User: How does a nanobody hold a site that mixes exposed hydrophobic groups with acids and a cluster of arginines? The target is ribonuclease VapC from a Thermoleophilaceae bacterium.

Target: MISPDTSVLIAGFVPTHPFHSRAARRLAAVRRDGRLVAHTLAETYAVLTAPGGPYRAGPEAVVDYLEQFLGRPPAALSGSAYADHVRRLSRLALVGGAVYDALIALTATDAGATLVSLDRRAARSYRACGVEAELLN

Starting nanobody: EVQLVESGGGLVQPGGSLRLSCAASGRTISGYDVGWFRQAPGQEREFVALIDSEEGYADYSDSAKGRFTISRDNAKNTVYLQMNSLKPEDTGVYFCAASNDRYWLLKYWGQGTQVTVSS

This is the structural model for those sequences.
């Protein structure tokens, strides 16, 4: 079972994205047998609908797109698991925005999903918390 | 804020070579990921090559692999696309585009330079 991060979901939505074709091909598998992390759902919506953004999409179009990948409920941490993971991140010296990347990876792992990504920077954060994501090539 | 100007296009015979330049002004290109795209008449703009800002990682479309090389020269504020073994299907307007967004949402585009490969 695979879980695409925000980089893959955005690439699949934006036809002019350099990695659009790779993302779209992999997202076909996500529709059949995949699961989103709840944070990537929210982040994808926020990025694609951002006022003044370079690729501002209509909110309904973004929701319709994301619905394709919700055959399983999004994976989310319980409140106690969330707190435990944040405590772990402090011991790993993961700080700032990298915390969200790490929580995405840990949530996917807790759900038994393999994380797939197009974001090499995020992959460094995933690796720092012990998660090896598949980078689409 | 960053302005991009392509140059180096032209008419070339099949098998020939061209080197495209994407010159940046207004801001340094060093913090930007840069891609090259092309568009033939009646077609959607398609990805050709990219180079990231951090490690110089480069990637190519299937049609460009082995024939095209992207490079950056931050001191000259310029990104290059070396195009070898050109084919008629490489004909189109070539655009460079830049992003400092982690998700490659391209915000800054050049005006394009025409490449024509004909016998």
């Amino acid at each position: 079972m695979i879980s695409p991060d925000t980089s893959v979901l955005i690439a699949g939505f934006v036809p002019t994205h350099p990695f659009h074709s790779r993302a779209a091909r992999r997202l076909a598998a996500v529709r059949r047998d995949g699961r989103l992390v709840a944070h990537t759902l929210a982040e994808t919506y926020a990025v694609l609908t951002a006022p003044g953004g370079p690729y501002r999409a209509g909110p309904e179009a973004v929701v319709d797109y994301l619905e394709q990948f919700l055959g399983r409920p999004p994976a989310a941490l319980s409140g106690s698991a969330y707190a435990d993971h944040v405590r772990r991140l402090s011991r790993l010296a993961l700080v700032g925005g990298a915390v969200y990347d790490a929580l995405i990876a840990l949530t996917a792992t807790d759900a038994g999903a393999t994380l797939v990504s197009l974001d090499r920077r995020a992959a460094r954060s995933y690796r720092a918390c012990g998660v090896e994501a598949e980078l689409l090539n | 804020e960053v302005q991009l100007v392509e140059s180096g296009g032209g008419l070339v015979q099949p098998g020939g070579s061209l080197r495209l330049s994407c010159a940046a002004s207004g801001r340094t290109i060093s913090g930007y990921d840069v891609g090259w795209f092309r568009q033939a008449p009646g077609q959607e703009r398609e990805f050709v090559a990219l180079i990231d800002s951090e490690e110089g990682y480069a990637d190519y479309s299937d049609s460009a692999k082995g024939r095209f090389t992207i490079s950056r020269d931050n001191a000259k504020n310029t990104v290059y696309l070396q195009m070898n073994s050109l084919k008629p299907e490489d004909t189109g307007v070539y655009f460079c585009a830049a992003s400092n967004d982690r998700y490659w949402l391209l915000k800054y585009w050049g005006q394009g330079t025409q490449v024509t490969v004909s016998s």

Model: It has to cover nonpolar surface while finding partners for any charges it buries. The structures and outcomes here are computed, so experiments might show something different. Mutations are always in the binder, and numbering runs sequentially along each chain.

User: Asp59 in CDR2 touches target Phe19 and forms a salt bridge with target Arg22. Verdict on p.Asp59Ser?

Model: Predicted neutral, so the start remains the running best. Serine keeps the phenylalanine contact but loses the bridge. New contacts may compensate, including a hydrogen bond from binder Tyr60's backbone to that arginine.

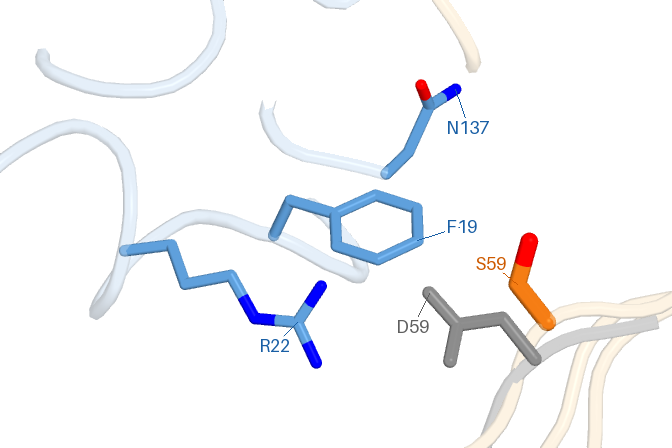
p.Asp59Ser, with the old side chain gray, the new one orange, and target Phe19, Arg22 and Asn137 blue. The close-ups each come from a single predicted structure, whose polar contacts are dashed; the discussion ignores those that don't recur across predictions.

User: In CDR3, Tyr103 nestles among target Thr6, Ser7, Ile10 and Val47, hydrogen bonding to target His17 and Glu43. Trp104 rests on target His17 and Pro18. Keep or cut p.Tyr103Gln with p.Trp104Val?

Model: Cut; predicted binding worsens. The pose changes, with glutamine against target Glu43 and Val47, and valine against target Pro54 and Tyr55. Lost aromatic packing may explain it, though neither mutation is isolated.

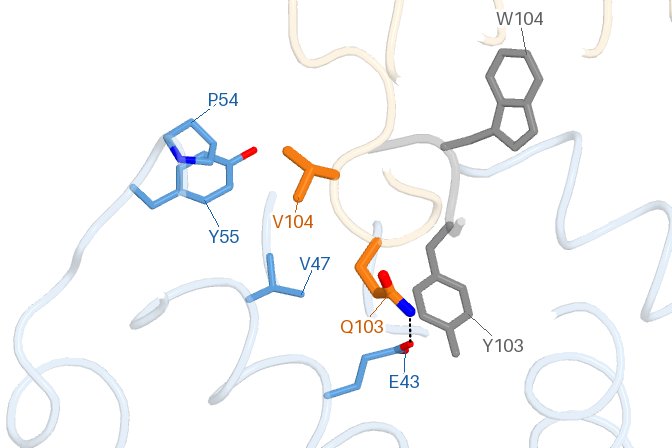
p.Tyr103Gln and p.Trp104Val near target Glu43, Val47, Pro54 and Tyr55, with the old binder overlaid on the new pose.

User: Leu105 in CDR3 contacts target Ile10 and Pro54. Before I order p.Leu105Val, does it hurt?

Model: Yes, predicted binding suffers greatly, and no reliable pose emerges. The shorter, beta-branched valine probably cannot span this hydrophobic patch.

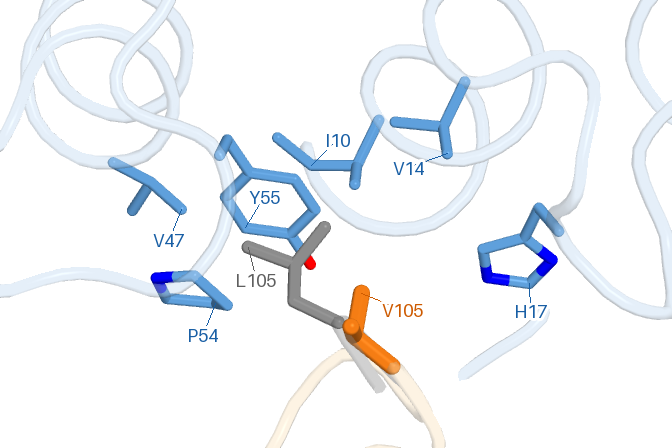
p.Leu105Val with target Ile10, Val14, Pro54 and Tyr55.

User: Tyr57 in CDR2 lies against target Arg120, and binder Tyr103 fills the pocket beside target Glu43. What's the binding verdict on p.Tyr57Phe with p.Tyr103Glu?

Model: Unfavorable: far weaker predicted binding, without a dependable pose. Burying a carboxylate beside another acid is a plausible cause, but the two effects cannot be separated.

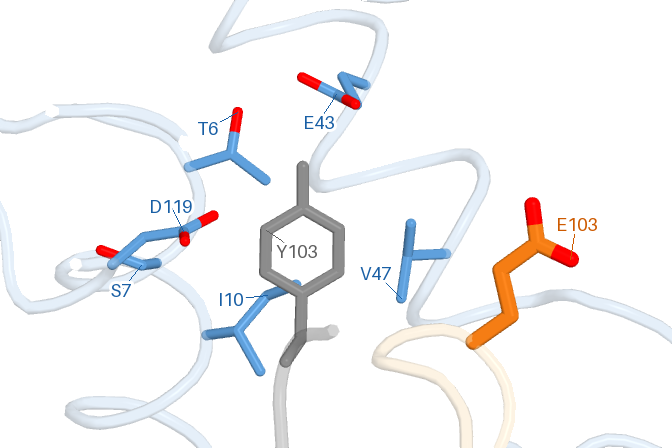
p.Tyr103Glu overlaid on the earlier pose, among target Thr6, Ser7, Ile10, Glu43 and Val47.

User: Verdict on p.Asp59Phe with p.Trp104Ile, replacing the partners of target Phe19 and Arg22, and of target His17 and Pro18?

Model: Strongly detrimental in the prediction, which cannot place the binder with confidence. Losing a salt bridge and a broad ring together may be responsible.

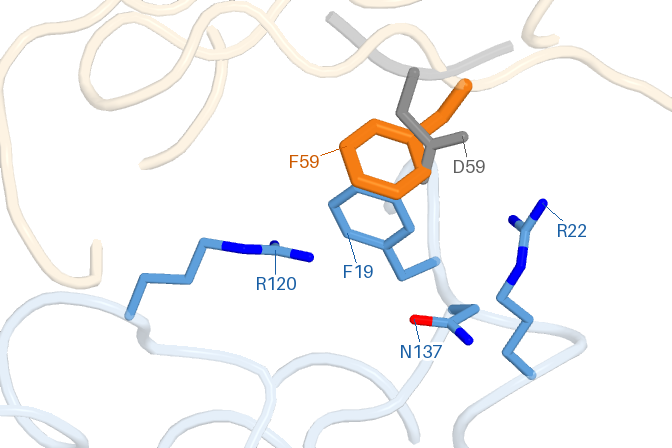
p.Asp59Phe with target Phe19, Arg22, Arg120 and Asn137.

User: Give me a call on p.Tyr57Asp with p.Trp104Ser, which replace the rings on target Arg120 and on target His17 and Pro18.

Model: Indifferent; predicted binding is about flat, and the start stays. Both small side chains only graze those partners, so the contacts don't explain the tolerance.

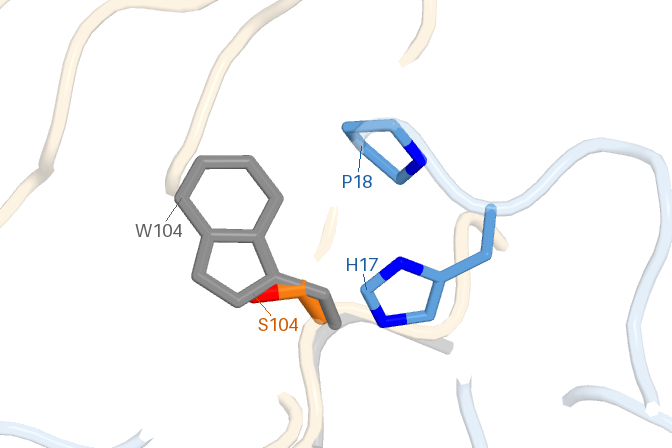
p.Trp104Ser beside target His17 and Pro18.

User: Does p.Trp104Lys alone hurt, exchanging the ring on target His17 and Pro18 for a flexible cation?

Model: No, it greatly helps predicted binding and becomes the running best. Lysine lies against target Phe19. Binder Asp101 gains contact with target Pro54, while binder Leu50 leaves target Pro18. Lysine's methylenes and charge can both suit an aromatic ring, which may explain the gain.

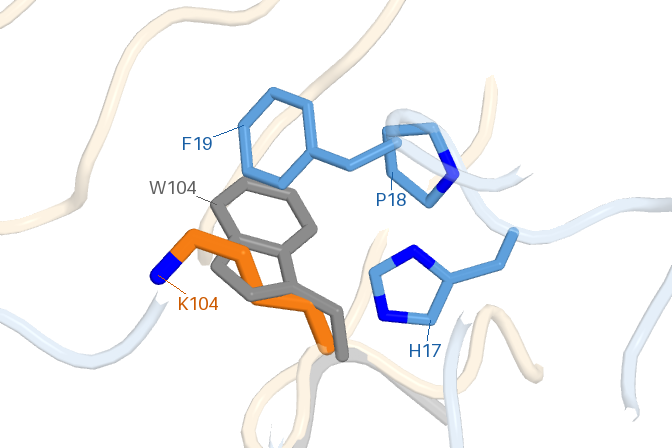
p.Trp104Lys beside target His17, Pro18 and Phe19.

User: Asp52 in CDR2 brushes target Arg120. Arg102 in CDR3 bridges target Asp101 and Asp119, alongside target Arg121. What's the binding verdict on p.Asp52Gln with p.Arg102Glu?

Model: Unfavorable: weaker predicted binding. Glutamine only skims target Phe19 and Arg120, while glutamate loses both bridges and sits near target Asp119. Charge reversal is the likelier cause, though it is not tested alone.

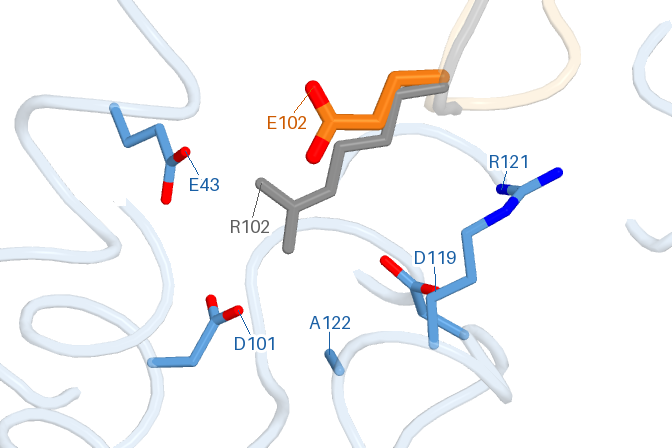
p.Arg102Glu with target Glu43, Asp101, Asp119 and Arg121.

User: Binder Tyr103 hydrogen bonds to target Glu43 from its pocket. Verdict on p.Tyr103Phe?

Model: Predicted neutral, so tyrosine stays. Phenylalanine preserves the packing and the backbone hydrogen bond to target His17, while binder Arg102 picks up target Glu43. The hydroxyl therefore seems dispensable.

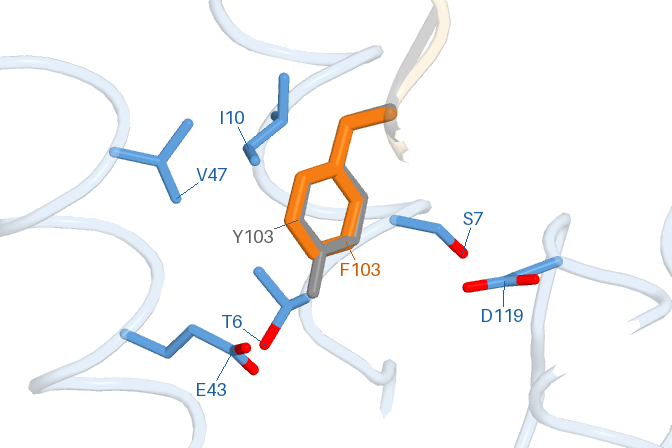
p.Tyr103Phe among target Thr6, Ser7, Ile10, Glu43 and Val47.

User: In the running best's CDR2, Asp52 hardly reaches target Arg120, and Glu55 has no consistent partner. Keep or cut p.Asp52Glu with p.Glu55Asp?

Model: Keep; predicted binding improves, and both join Lys104 in the running best. Each now forms a salt bridge with target Arg120. Net charge is unchanged, so better carboxylate placement probably explains the pair's gain.

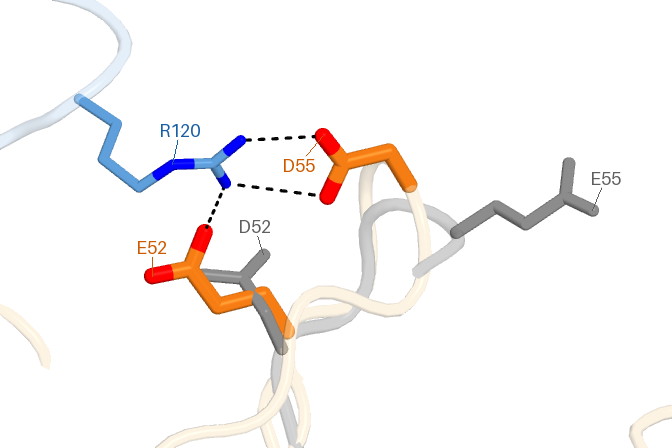
p.Asp52Glu and p.Glu55Asp with target Arg120.

User: Binder Lys104 leans on target Phe19. Before p.Lys104Arg goes on the order sheet, does it hurt?

Model: Yes, predicted binding suffers. Arginine touches target His17 and Phe19 and hydrogen bonds to target Leu118's backbone. These added contacts don't explain the loss; perhaps the broader guanidinium fits less comfortably.

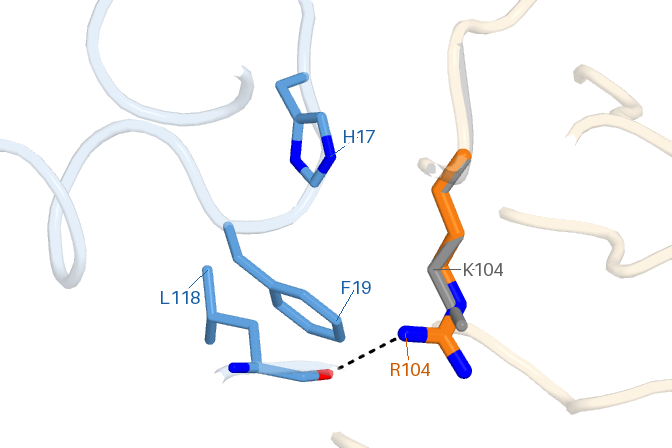
p.Lys104Arg with target His17, Phe19 and Leu118.

User: Glu54 in CDR2 pairs with target Arg124, and Asp101 in CDR3 touches target Pro54. What's the binding verdict on p.Glu54Asp with p.Asp101Ile?

Model: Unfavorable: weaker predicted binding. Both interactions survive, and binder Asp54 also meets target Arg121, so the contacts offer no clear cause.

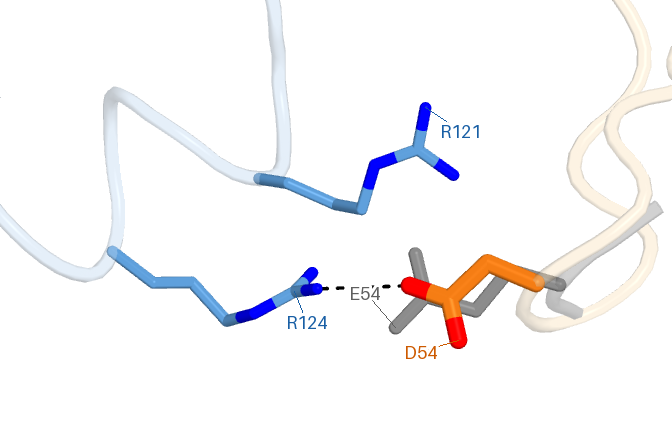
p.Glu54Asp beside target Arg121 and Arg124.

User: Verdict on p.Tyr57Ser, replacing the ring that lies on target Arg120?

Model: Predicted detrimental. Serine scarcely reaches the arginine, suggesting that this packing matters. Aspartate lost it earlier without a net cost, but its charge or the accompanying mutation may have compensated.

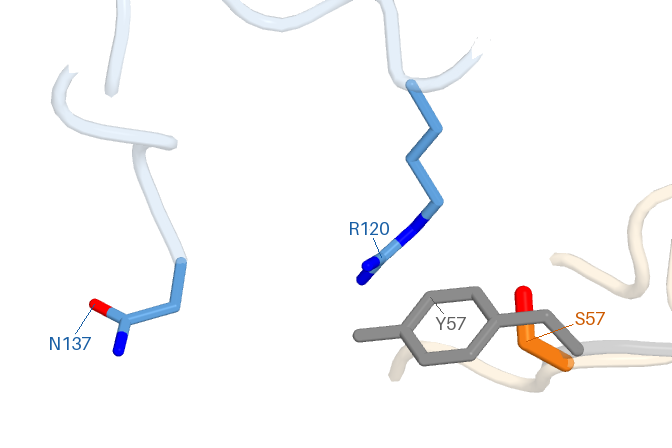
p.Tyr57Ser beside target Arg120 and Asn137.

User: Give me a call on p.Tyr57Lys, at that same contact with target Arg120.

Model: Indifferent; predicted binding is about flat, so tyrosine stays. Lysine maintains the packing, and binder Phe37 and Trp109 gain contact with target Thr16. A long aliphatic chain can apparently stand in for the ring despite the like charges.

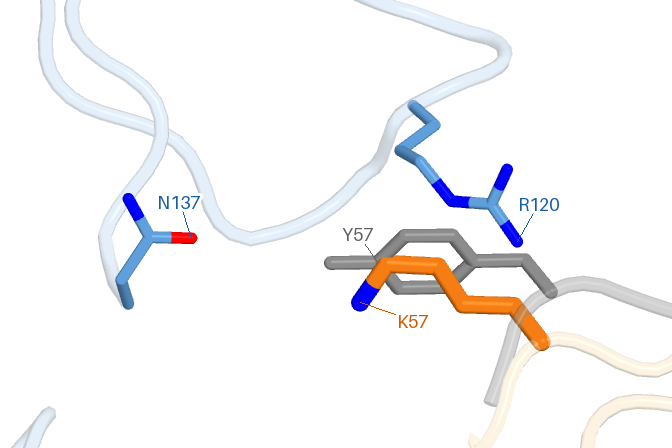
p.Tyr57Lys beside target Arg120 and Asn137.

User: Does p.Lys104Thr hurt, where the lysine meets target Phe19?

Model: Yes, predicted binding suffers. The pose changes and threonine finds no lasting contact, probably because it lacks lysine's reach.

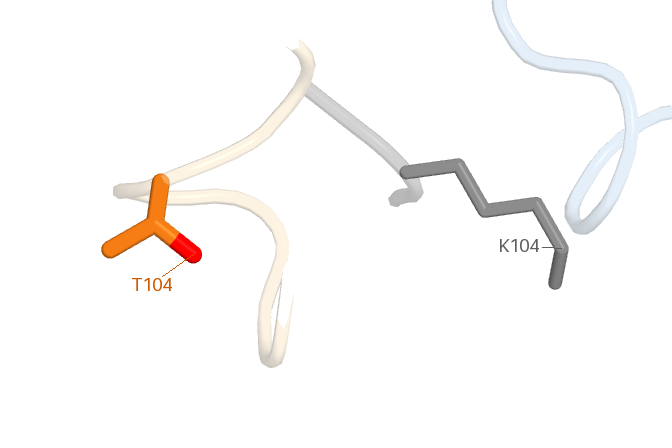
p.Lys104Thr, with the old binder overlaid on the new pose and no target residue near enough to draw.

User: Binder Asp55 bridges to target Arg120, and Leu106 in CDR3 touches target Pro18. What's the binding verdict on p.Asp55Tyr with p.Leu106Tyr?

Model: Unfavorable: far weaker predicted binding. Binder Tyr55 loses the bridge and only brushes target Arg124, while binder Tyr106 still meets the proline. Lost charge pairing, added bulk or both could be responsible.

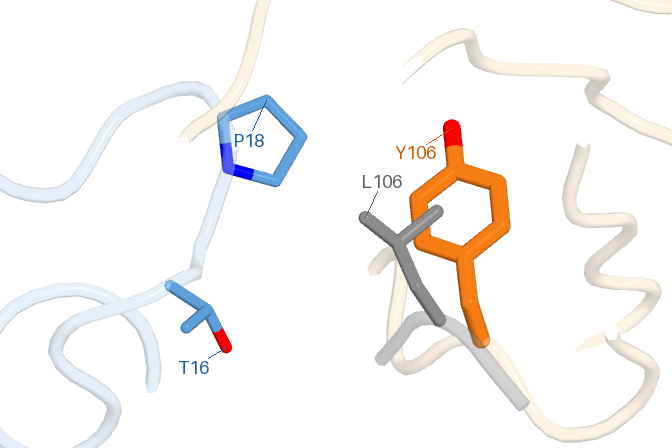
p.Leu106Tyr beside target Thr16 and Pro18.

User: Which design is best overall?

Model: The one carrying p.Asp52Glu, p.Glu55Asp and p.Trp104Lys. It has a confidently modelled interface and is predicted to bind far better than the start.

Final nanobody: EVQLVESGGGLVQPGGSLRLSCAASGRTISGYDVGWFRQAPGQEREFVALIESEDGYADYSDSAKGRFTISRDNAKNTVYLQMNSLKPEDTGVYFCAASNDRYKLLKYWGQGTQVTVSS

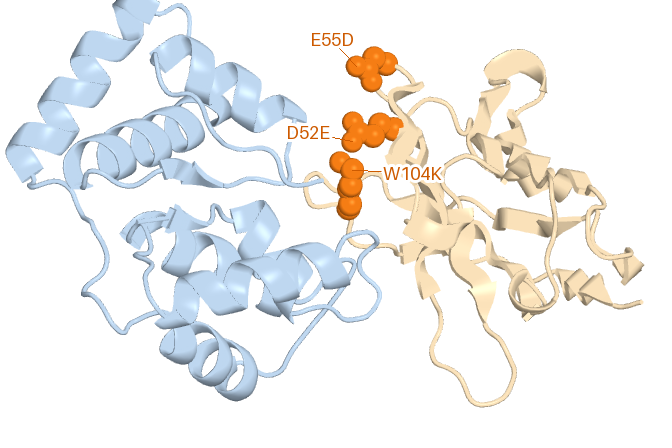
The final complex, with the target pale blue, the binder pale orange and the mutated side chains as orange spheres.

User: What does this target want from a binder?

Model: In CDR2, the predictions favor well-placed acids: Glu52 and Asp55 for target Arg120, and Glu54 for target Arg124. Binder position 57 suits a side chain long enough to lie along target Arg120, while position 59 tolerates serine.

In CDR3, they favor Arg102 against target Asp101 and Asp119, an aromatic ring at 103, lysine at 104 against target Phe19, and leucine at 105 between target Ile10 and Pro54. Binder Phe37, Phe47 and Leu106 cover target Pro18.

They disfavor serine at binder position 57, valine at 105, and trading Lys104 for arginine or threonine. Paired mutations also argue, less directly, against an acid at 102, glutamine or glutamate at 103, and tyrosines at 55 and 106 together.